Target, 1-pyrroline-5-carboxylate dehydrogenase from Gammaproteobacteria (possibly a single domain): MIKQIFSVDLYIRIYANKYIIRDITNPAAPEQTFESPDAFTTERLLVGRFSVGESVLKNAIKVFCSKKWLTPSPRVLIQPMDMTEGGLSEVEDRLFRELALGAGARKVVIWVGKELSVIEAQEKLDTKG

Starting binder, a nanobody (VHH), numbered sequentially along its chain: QVQLQESGGGLVQAGGSLRLSCATSTHTINRYSMAWFRQAPGKEREFVAVLGMFGSSTDYANSVKNRFTISRDNAKNTVYLQMNSLKPEDTAVYYCAASELFLPSRKPSEYDNWGQGTQVTVSS

A model of the two together, with the target as the first chain:
């Protein structure tokens, strides 16, 4: 009960060369857009230049986890918004998991489909698997 | 920019072994695809071996398969090419290369950073 008050849950939509992040732990706060100064999207992968995509995401996550007395590692819901026809390959699934973990997440859930409400995103993150 | 420095080249008799090293300036070598290429005089640079990000995969040119092994030491931020059963046709300048692309590649154009090369000469 009390441990959940100190958690951070993020809903991250990935577009070409940008992230849009919503803090679902604090749903009154507006979502924020983080554009990459260098391209990370390639012809073959939404996050094809891994180090570029990881660096941008890591900095973006810091914006939501910069609390003075506690900096918890977030649970993260990743939704790729492009290059998802036919679902994700094993390579793409591995890519998004390594990306989120490298950017500081303690738990990663990947969603492909329609954009989710805050409630739907929370339910996805609470799924036991 | 990752800086790469090859070493370990030299003259060796056919059938011998040699280990090339590629020291890198990064502390996170597993976040790069690391490859070896080689170039003999008058020939185009050719793919030798690649080790994917996070150690996810390896790939070798057919001409070196089962004789060469690519590996890395994350603690030392170094990539190795162990070359066994060397042949005169393995004589070339060997280059280490690094890519920030998630997918490993045999194409030199997909590598962003290159070392200066180290000469390997295999005598008959």
């Amino acid at each position: 009960m009390i441990k959940q008050i100190f958690s951070v849950d993020l809903y991250i939509r990935i577009y070409a060369n940008k992230y849009i992040i919503r803090d679902i732990t604090n749903p009154a706060a507006p979502e924020q857009t983080f554009e990459s100064p260098d391209a990370f999207t390639t012809e073959r992968l939404l996050v094809g230049r891994f180090s570029v995509g990881e660096s941008v995401l890591k900095n973006a996550i810091k914006v939501f986890c910069s609390k003075k007395w506690l900096t918890p590692s977030p649970r993260v819901l990743i939704q790729p918004m492009d290059m998802t026809e036919g679902g994700l390959s094993e390579v793409e699934d591995r890519l998004f998991r390594e990306l989120a973990l490298g950017a500081g997440a303690r738990k990663v859930v990947i969603w492909v489909g329609k954009e989710l409400s805050v409630i739907e995103a929370q339910e996805k993150l609470d799924t036991k698997g | 920019q990752v800086q790469l420095q090859e070493s370990g080249g030299g003259l060796v008799q056919a059938g011998g072994s040699l280990r090339l090293s590629c020291a890198t300036s990064t502390h996170t070598i597993n976040r790069y695809s690391m490859a070896w290429f080689r170039q003999a005089p008058g020939k185009e640079r050719e793919f030798v071996a690649v080790l994917g990000m996070f150690g996810s995969s390896t790939d070798y040119a057919n001409s070196v398969k089962n004789r060469f092994t690519i590996s890395r030491d994350n603690a030392k931020n170094t990539v190795y090419l162990q070359m066994n059963s060397l042949k005169p046709e393995d004589t070339a300048v060997y280059y280490c290369a690094a890519s920030e692309l998630f997918l490993p590649s045999r194409k030199p154009s997909e590598y962003d950073n290159w070392g200066q090369g180290t000469q390997v000469t295999v005598s008959s």

The site on the target combines a loop (Thr42, Arg44, Leu45, Val47, Gly48, Arg49) with helical surface (Phe50, Ser51, Val52, Glu54, Val91, Arg94, Leu95, Glu98, Gly102). In the starting binder, CDR3 lays Phe102 against the target's Leu45, Phe50, Val91 and Leu95, while the backbones of Glu100 and Phe102 hydrogen-bond to those of target Phe50 and Gly48, respectively. CDR2 also covers target Phe50, and CDR1 reaches target Glu54.

All structures and verdicts here come from computation, not from measurement. Each variant is built on the best design so far, the incumbent, and compared with it. Replacements are always in the binder.

## Variant 1: positions 56 and 101

Ser56→Thr + Leu101→Tyr is predicted to strengthen binding and becomes the incumbent. In CDR3, Leu101 only grazes the target's Thr42, Gly48 and Arg49, whereas the broader tyrosine rests against Thr42 and Arg49. In CDR2, threonine's extra methyl group accompanies closer packing on target Arg94. Either gain could outweigh the losses elsewhere: binder Arg31 stops packing on target Glu54, and binder Asp112 loses its salt bridge to target Arg49.

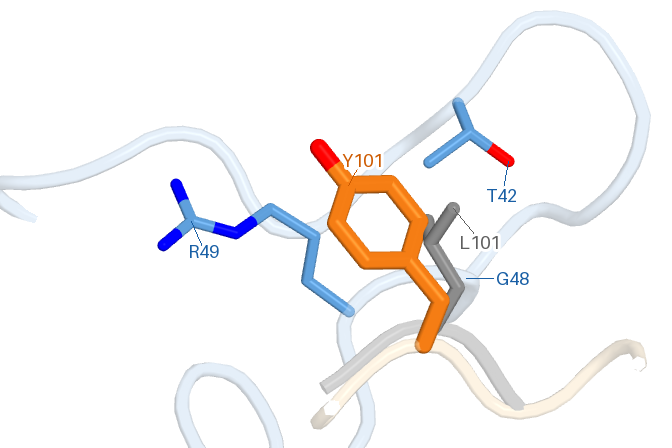
Leu101→Tyr beside target Thr42, Gly48 and Arg49, with the old side chain gray, the new one orange and target residues blue. In every panel, a dashed line is a polar contact in that particular model; the description keeps to bonds found in a majority of the models.

## Variant 2: positions 100 and 103

With Glu100→Arg + Leu103→Pro, computed binding drops sharply and no reliable pose emerges. In the incumbent, Glu100 hydrogen-bonds to target Ser51, and Leu103 lies against target Arg44 and Leu45. Arginine would bring positive charge near target Arg49, while proline removes a backbone NH and constrains CDR3. Either could be responsible.

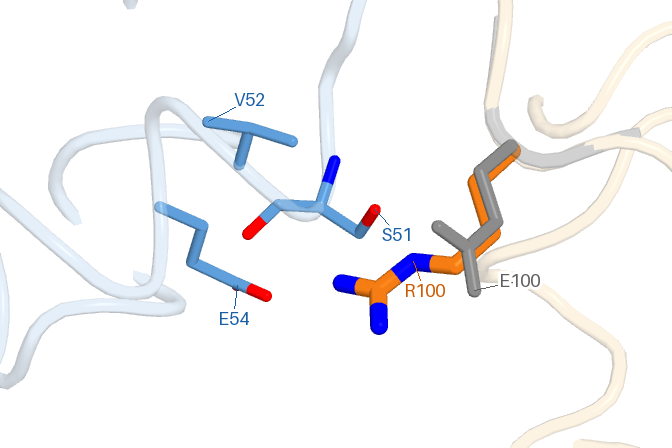
Glu100→Arg laid onto the earlier design's pose, with target Ser51, Val52 and Glu54.

## Variant 3: positions 53 and 101

Met53→Ile + Tyr101→Phe is predicted to bind far worse, and the model cannot place it with confidence. Met53 in CDR2 sits against target Phe50, where a stiffer, β-branched isoleucine may fit poorly. Phenylalanine keeps the ring that meets target Thr42 and Arg49 but lacks the hydroxyl. The effects cannot be separated.

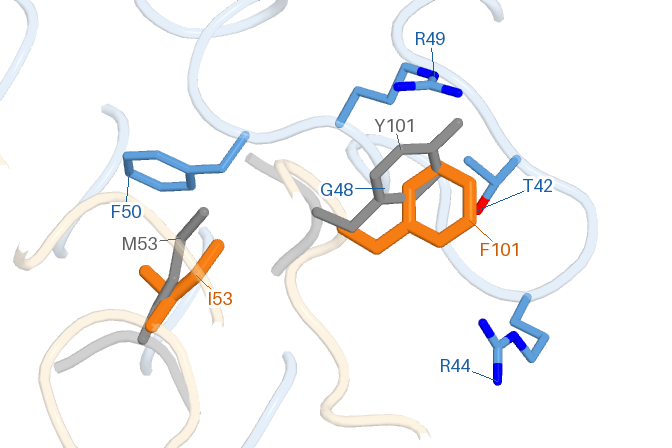
Tyr101→Phe and Met53→Ile with target Thr42, Arg44, Gly48, Arg49 and Phe50.

## Variant 4: position 28

Thr28→Asn leaves computed binding essentially unchanged, and the incumbent stays. Neither side chain at this CDR1 position makes lasting contact with the target, so exchanging one small polar group for another probably matters little.

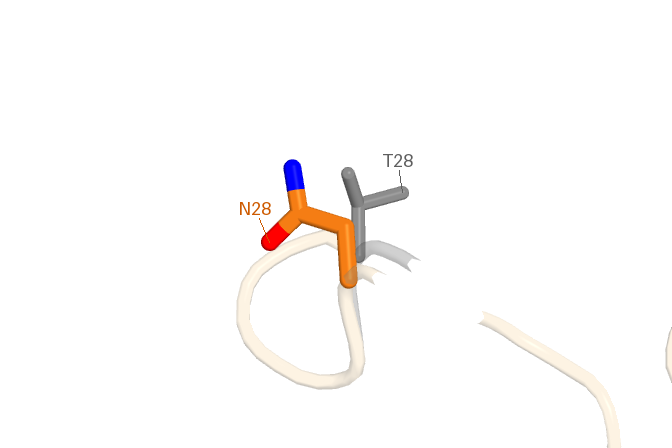
Thr28→Asn, with no target residue close enough to be drawn.

## Variant 5: positions 100 and 109

The modelled interaction gets stronger with Glu100→Asp + Ser109→Glu, and both are carried forward. Aspartate keeps the hydrogen bonds to target Ser51 and the Phe50 backbone, and now packs and forms a salt bridge with target Arg49. Position 109, also in CDR3, stays clear of the target. The contacts point to Asp100, although Glu109 could contribute indirectly.

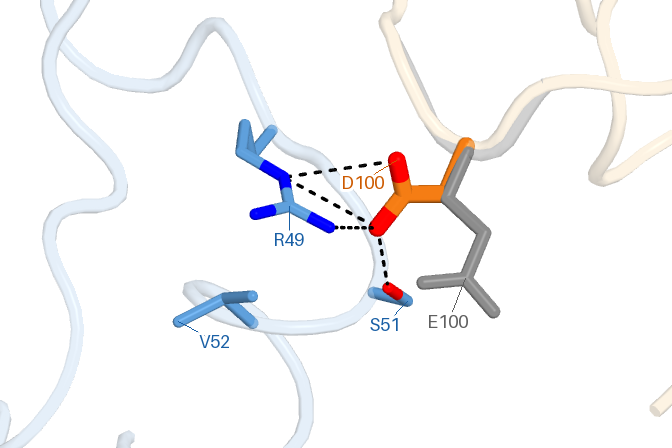
Glu100→Asp with target Arg49, Ser51 and Val52.

## Variant 6: position 54

Phe54→Asn is predicted to weaken binding greatly. The binder's phenylalanine in CDR2 packs against target Phe50 and Glu98, whereas asparagine holds no persistent contact. A small polar amide apparently cannot replace the broad nonpolar face of the ring.

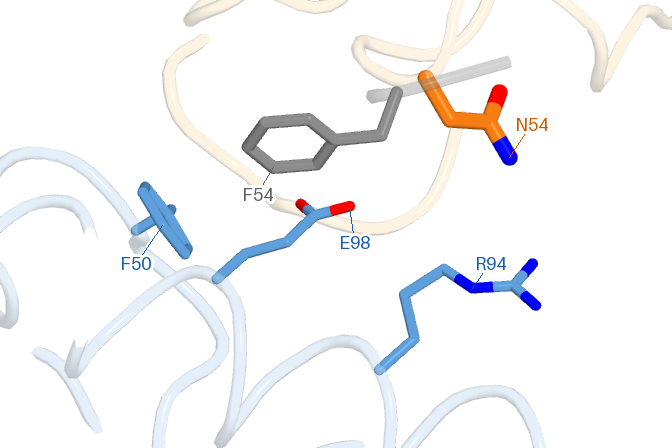
Phe54→Asn with target Phe50, Arg94 and Glu98.

## Variant 7: positions 30 and 101

Computed binding goes down with Asn30→Arg + Tyr101→Ile. In CDR1, Arg30 gains a salt bridge to target Glu98 where asparagine had no stable partner. Ile101 still meets target Arg49 but loses Thr42. The lost packing may cost more than the ion pair returns, though neither replacement is tested alone.

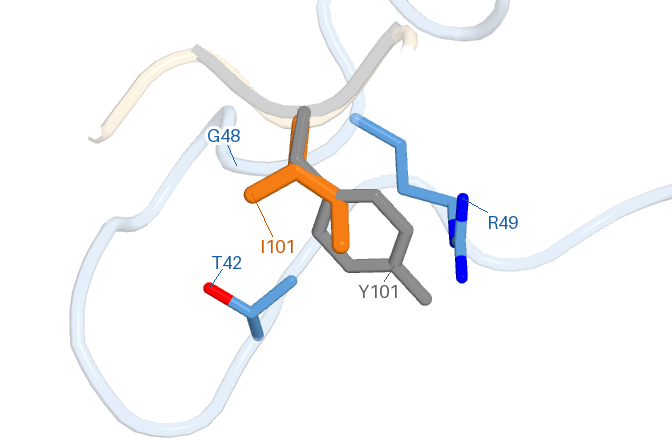
Tyr101→Ile with target Thr42, Gly48 and Arg49.

## Variant 8: positions 31 and 101

Arg31→Glu + Tyr101→Phe makes the modelled interaction much weaker, leaving no dependable pose. Binder Arg31 forms a salt bridge with target Glu54, so reversing its charge would turn attraction into repulsion. Phe101 also appears in variant 3, which casts suspicion on losing the hydroxyl, but each time it has a companion that could explain the result.

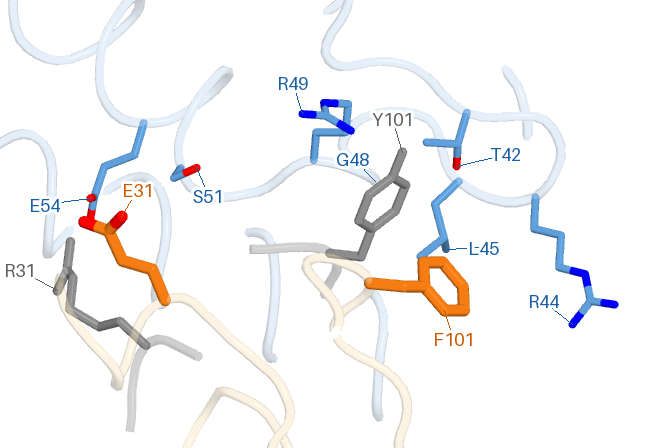
Tyr101→Phe and Arg31→Glu with target Thr42, Arg44, Leu45, Gly48, Arg49, Ser51 and Glu54.

## Variant 9: positions 100 and 103

For Asp100→Ser + Leu103→Pro, computed binding falls steeply and the pose becomes uncertain. Serine has no charge to offer target Arg49, and proline lacks leucine's reach toward target Arg44 and Leu45. Proline is shared with variant 2, but both variants also remove the acid at position 100.

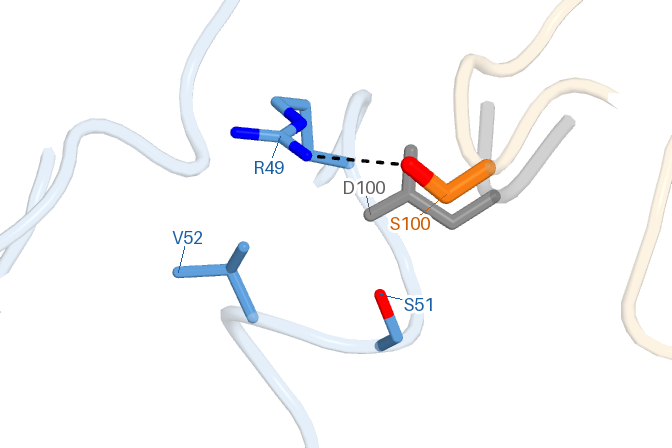
Asp100→Ser with target Arg49, Ser51 and Val52.

## Variant 10: position 100

Asp100→Glu is predicted to bind much worse. Glutamate retains the salt bridge to target Arg49 and the hydrogen bonds to Phe50 and Ser51, but no longer packs against Arg49. This single reversal supports aspartate's role in variant 5. Charge alone is evidently insufficient, and the shorter, less flexible side chain probably fits more snugly.

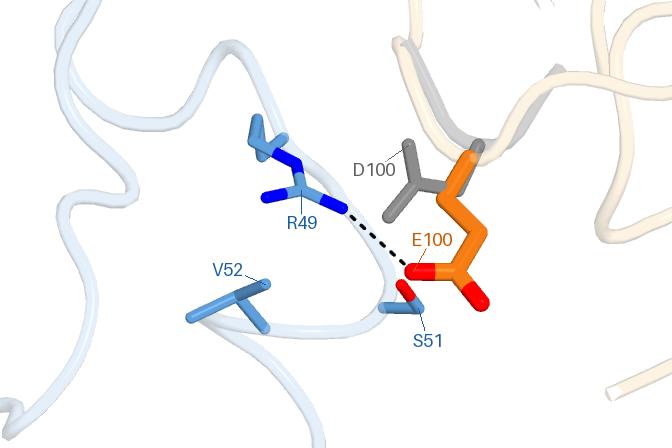
Asp100→Glu with target Arg49, Ser51 and Val52.

## Variant 11: position 103

Leu103→Val brings a large fall in computed binding. Leucine spans target Arg44 and Leu45, while valine reaches only Leu45. Both are hydrophobic, so the difference probably lies in length and branching.

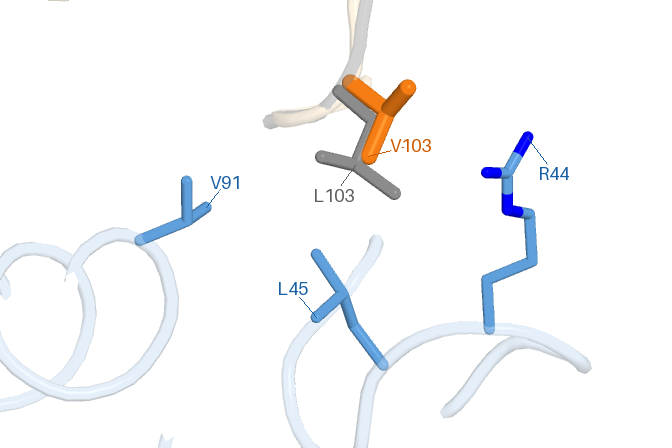
Leu103→Val with target Arg44, Leu45 and Val91.

## Variant 12: positions 54 and 100

The modelled interaction gets far weaker with Phe54→Trp + Asp100→Asn. Tryptophan keeps target Phe50 and Glu98 and extends to Arg94, but binder Phe102 loses its packing on target Phe50. Neutral Asn100 preserves the hydrogen bonds while giving up the salt bridge and the packing on target Arg49 and Ser51. Crowding by the larger ring, loss of charge, or both may be at work.

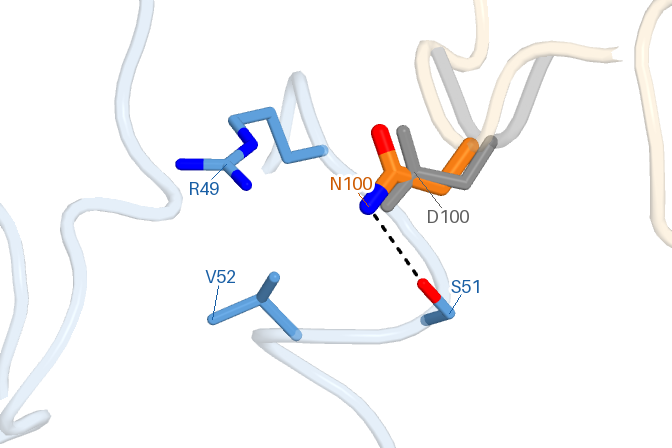
Asp100→Asn with target Arg49, Ser51 and Val52.

## Variant 13: position 31

Arg31→Asn is predicted to weaken binding. The salt bridge to target Glu54 gives way to a glancing contact. With only this residue changed, the result suggests that arginine's charge and reach are useful here.

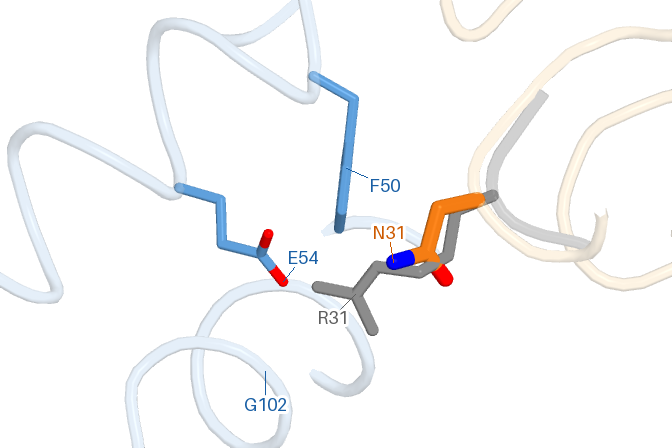
Arg31→Asn with target Phe50, Glu54 and Gly102.

## Variant 14: position 112

Asp112→Asn is predicted to bind about as well as the incumbent and is not kept. This CDR3 aspartate only brushes target Arg49, having lost its salt bridge in variant 1, and asparagine makes no lasting contact. There seems to be little left to lose.

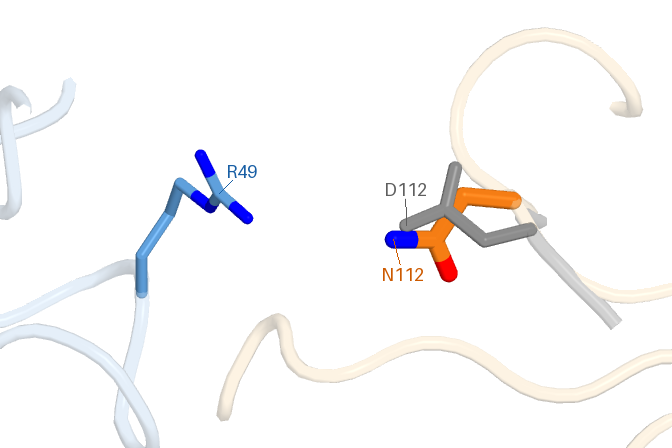
Asp112→Asn with target Arg49.

## Variant 15: position 52

Computed binding goes up with Gly52→Arg, which becomes the incumbent. The CDR2 glycine has no regular contact, and arginine places its charge near target Arg44, normally an unfavorable arrangement. Its own contacts therefore do not explain the gain. Binder Leu103 acquires a backbone hydrogen bond to target Arg44, so the benefit may come from a shift in CDR3.

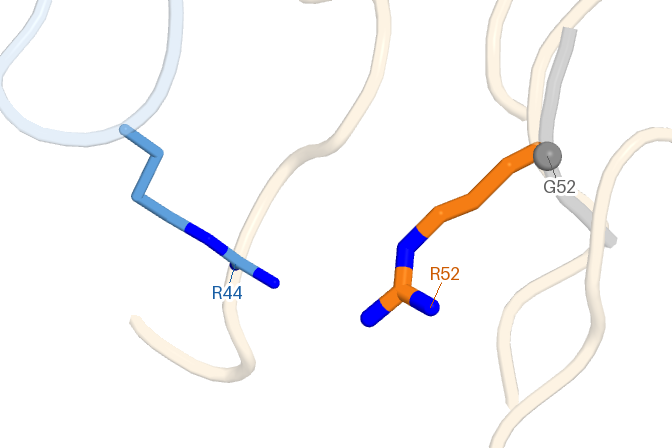
Gly52→Arg with target Arg44.

## What the target wants

The best design overall is variant 15, carrying Gly52→Arg + Ser56→Thr + Glu100→Asp + Leu101→Tyr + Ser109→Glu. It has a confidently modelled interface and is predicted to bind far better than the starting nanobody.

Final sequence: QVQLQESGGGLVQAGGSLRLSCATSTHTINRYSMAWFRQAPGKEREFVAVLRMFGTSTDYANSVKNRFTISRDNAKNTVYLQMNSLKPEDTAVYYCAASDYFLPSRKPEEYDNWGQGTQVTVSS

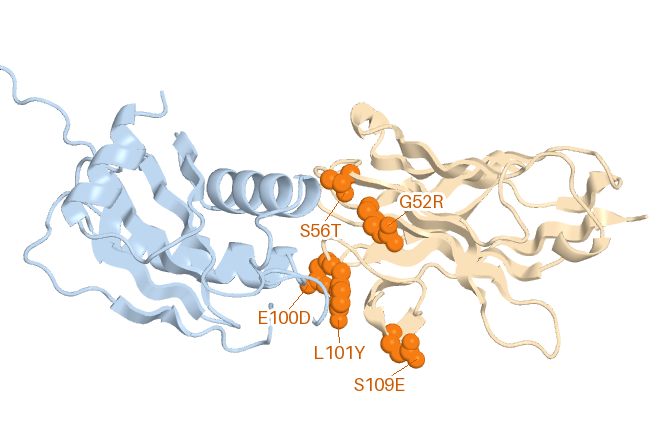
The whole final complex, with the target pale blue, the binder pale orange and side chains that differ from the start as orange spheres.

The predictions favor an interface centered on binder positions 100 to 103. Position 100 suits a short acid, aspartate, against target Arg49 and Ser51. Tyrosine at 101 covers target Thr42 and Arg49, though it is never varied alone. Phe102, never replaced, occupies the largely hydrophobic patch around target Leu45, Phe50, Val91 and Leu95. Position 103 needs leucine's reach to span target Arg44 and Leu45.

Around this core, the predictions favor binder Phe54 on target Phe50, with Met53 alongside, and a long positive side chain at 31 facing target Glu54. Arginine at 52 helps, perhaps indirectly, while the conservative replacements at 28 and 112 make little difference.

The predictions argue most clearly against lengthening the acid at 100, shortening Leu103, or putting a small amide at 31 or 54. Proline at 103, loss of the acid at 100 and loss of Tyr101 also look risky, but that evidence comes only from paired replacements.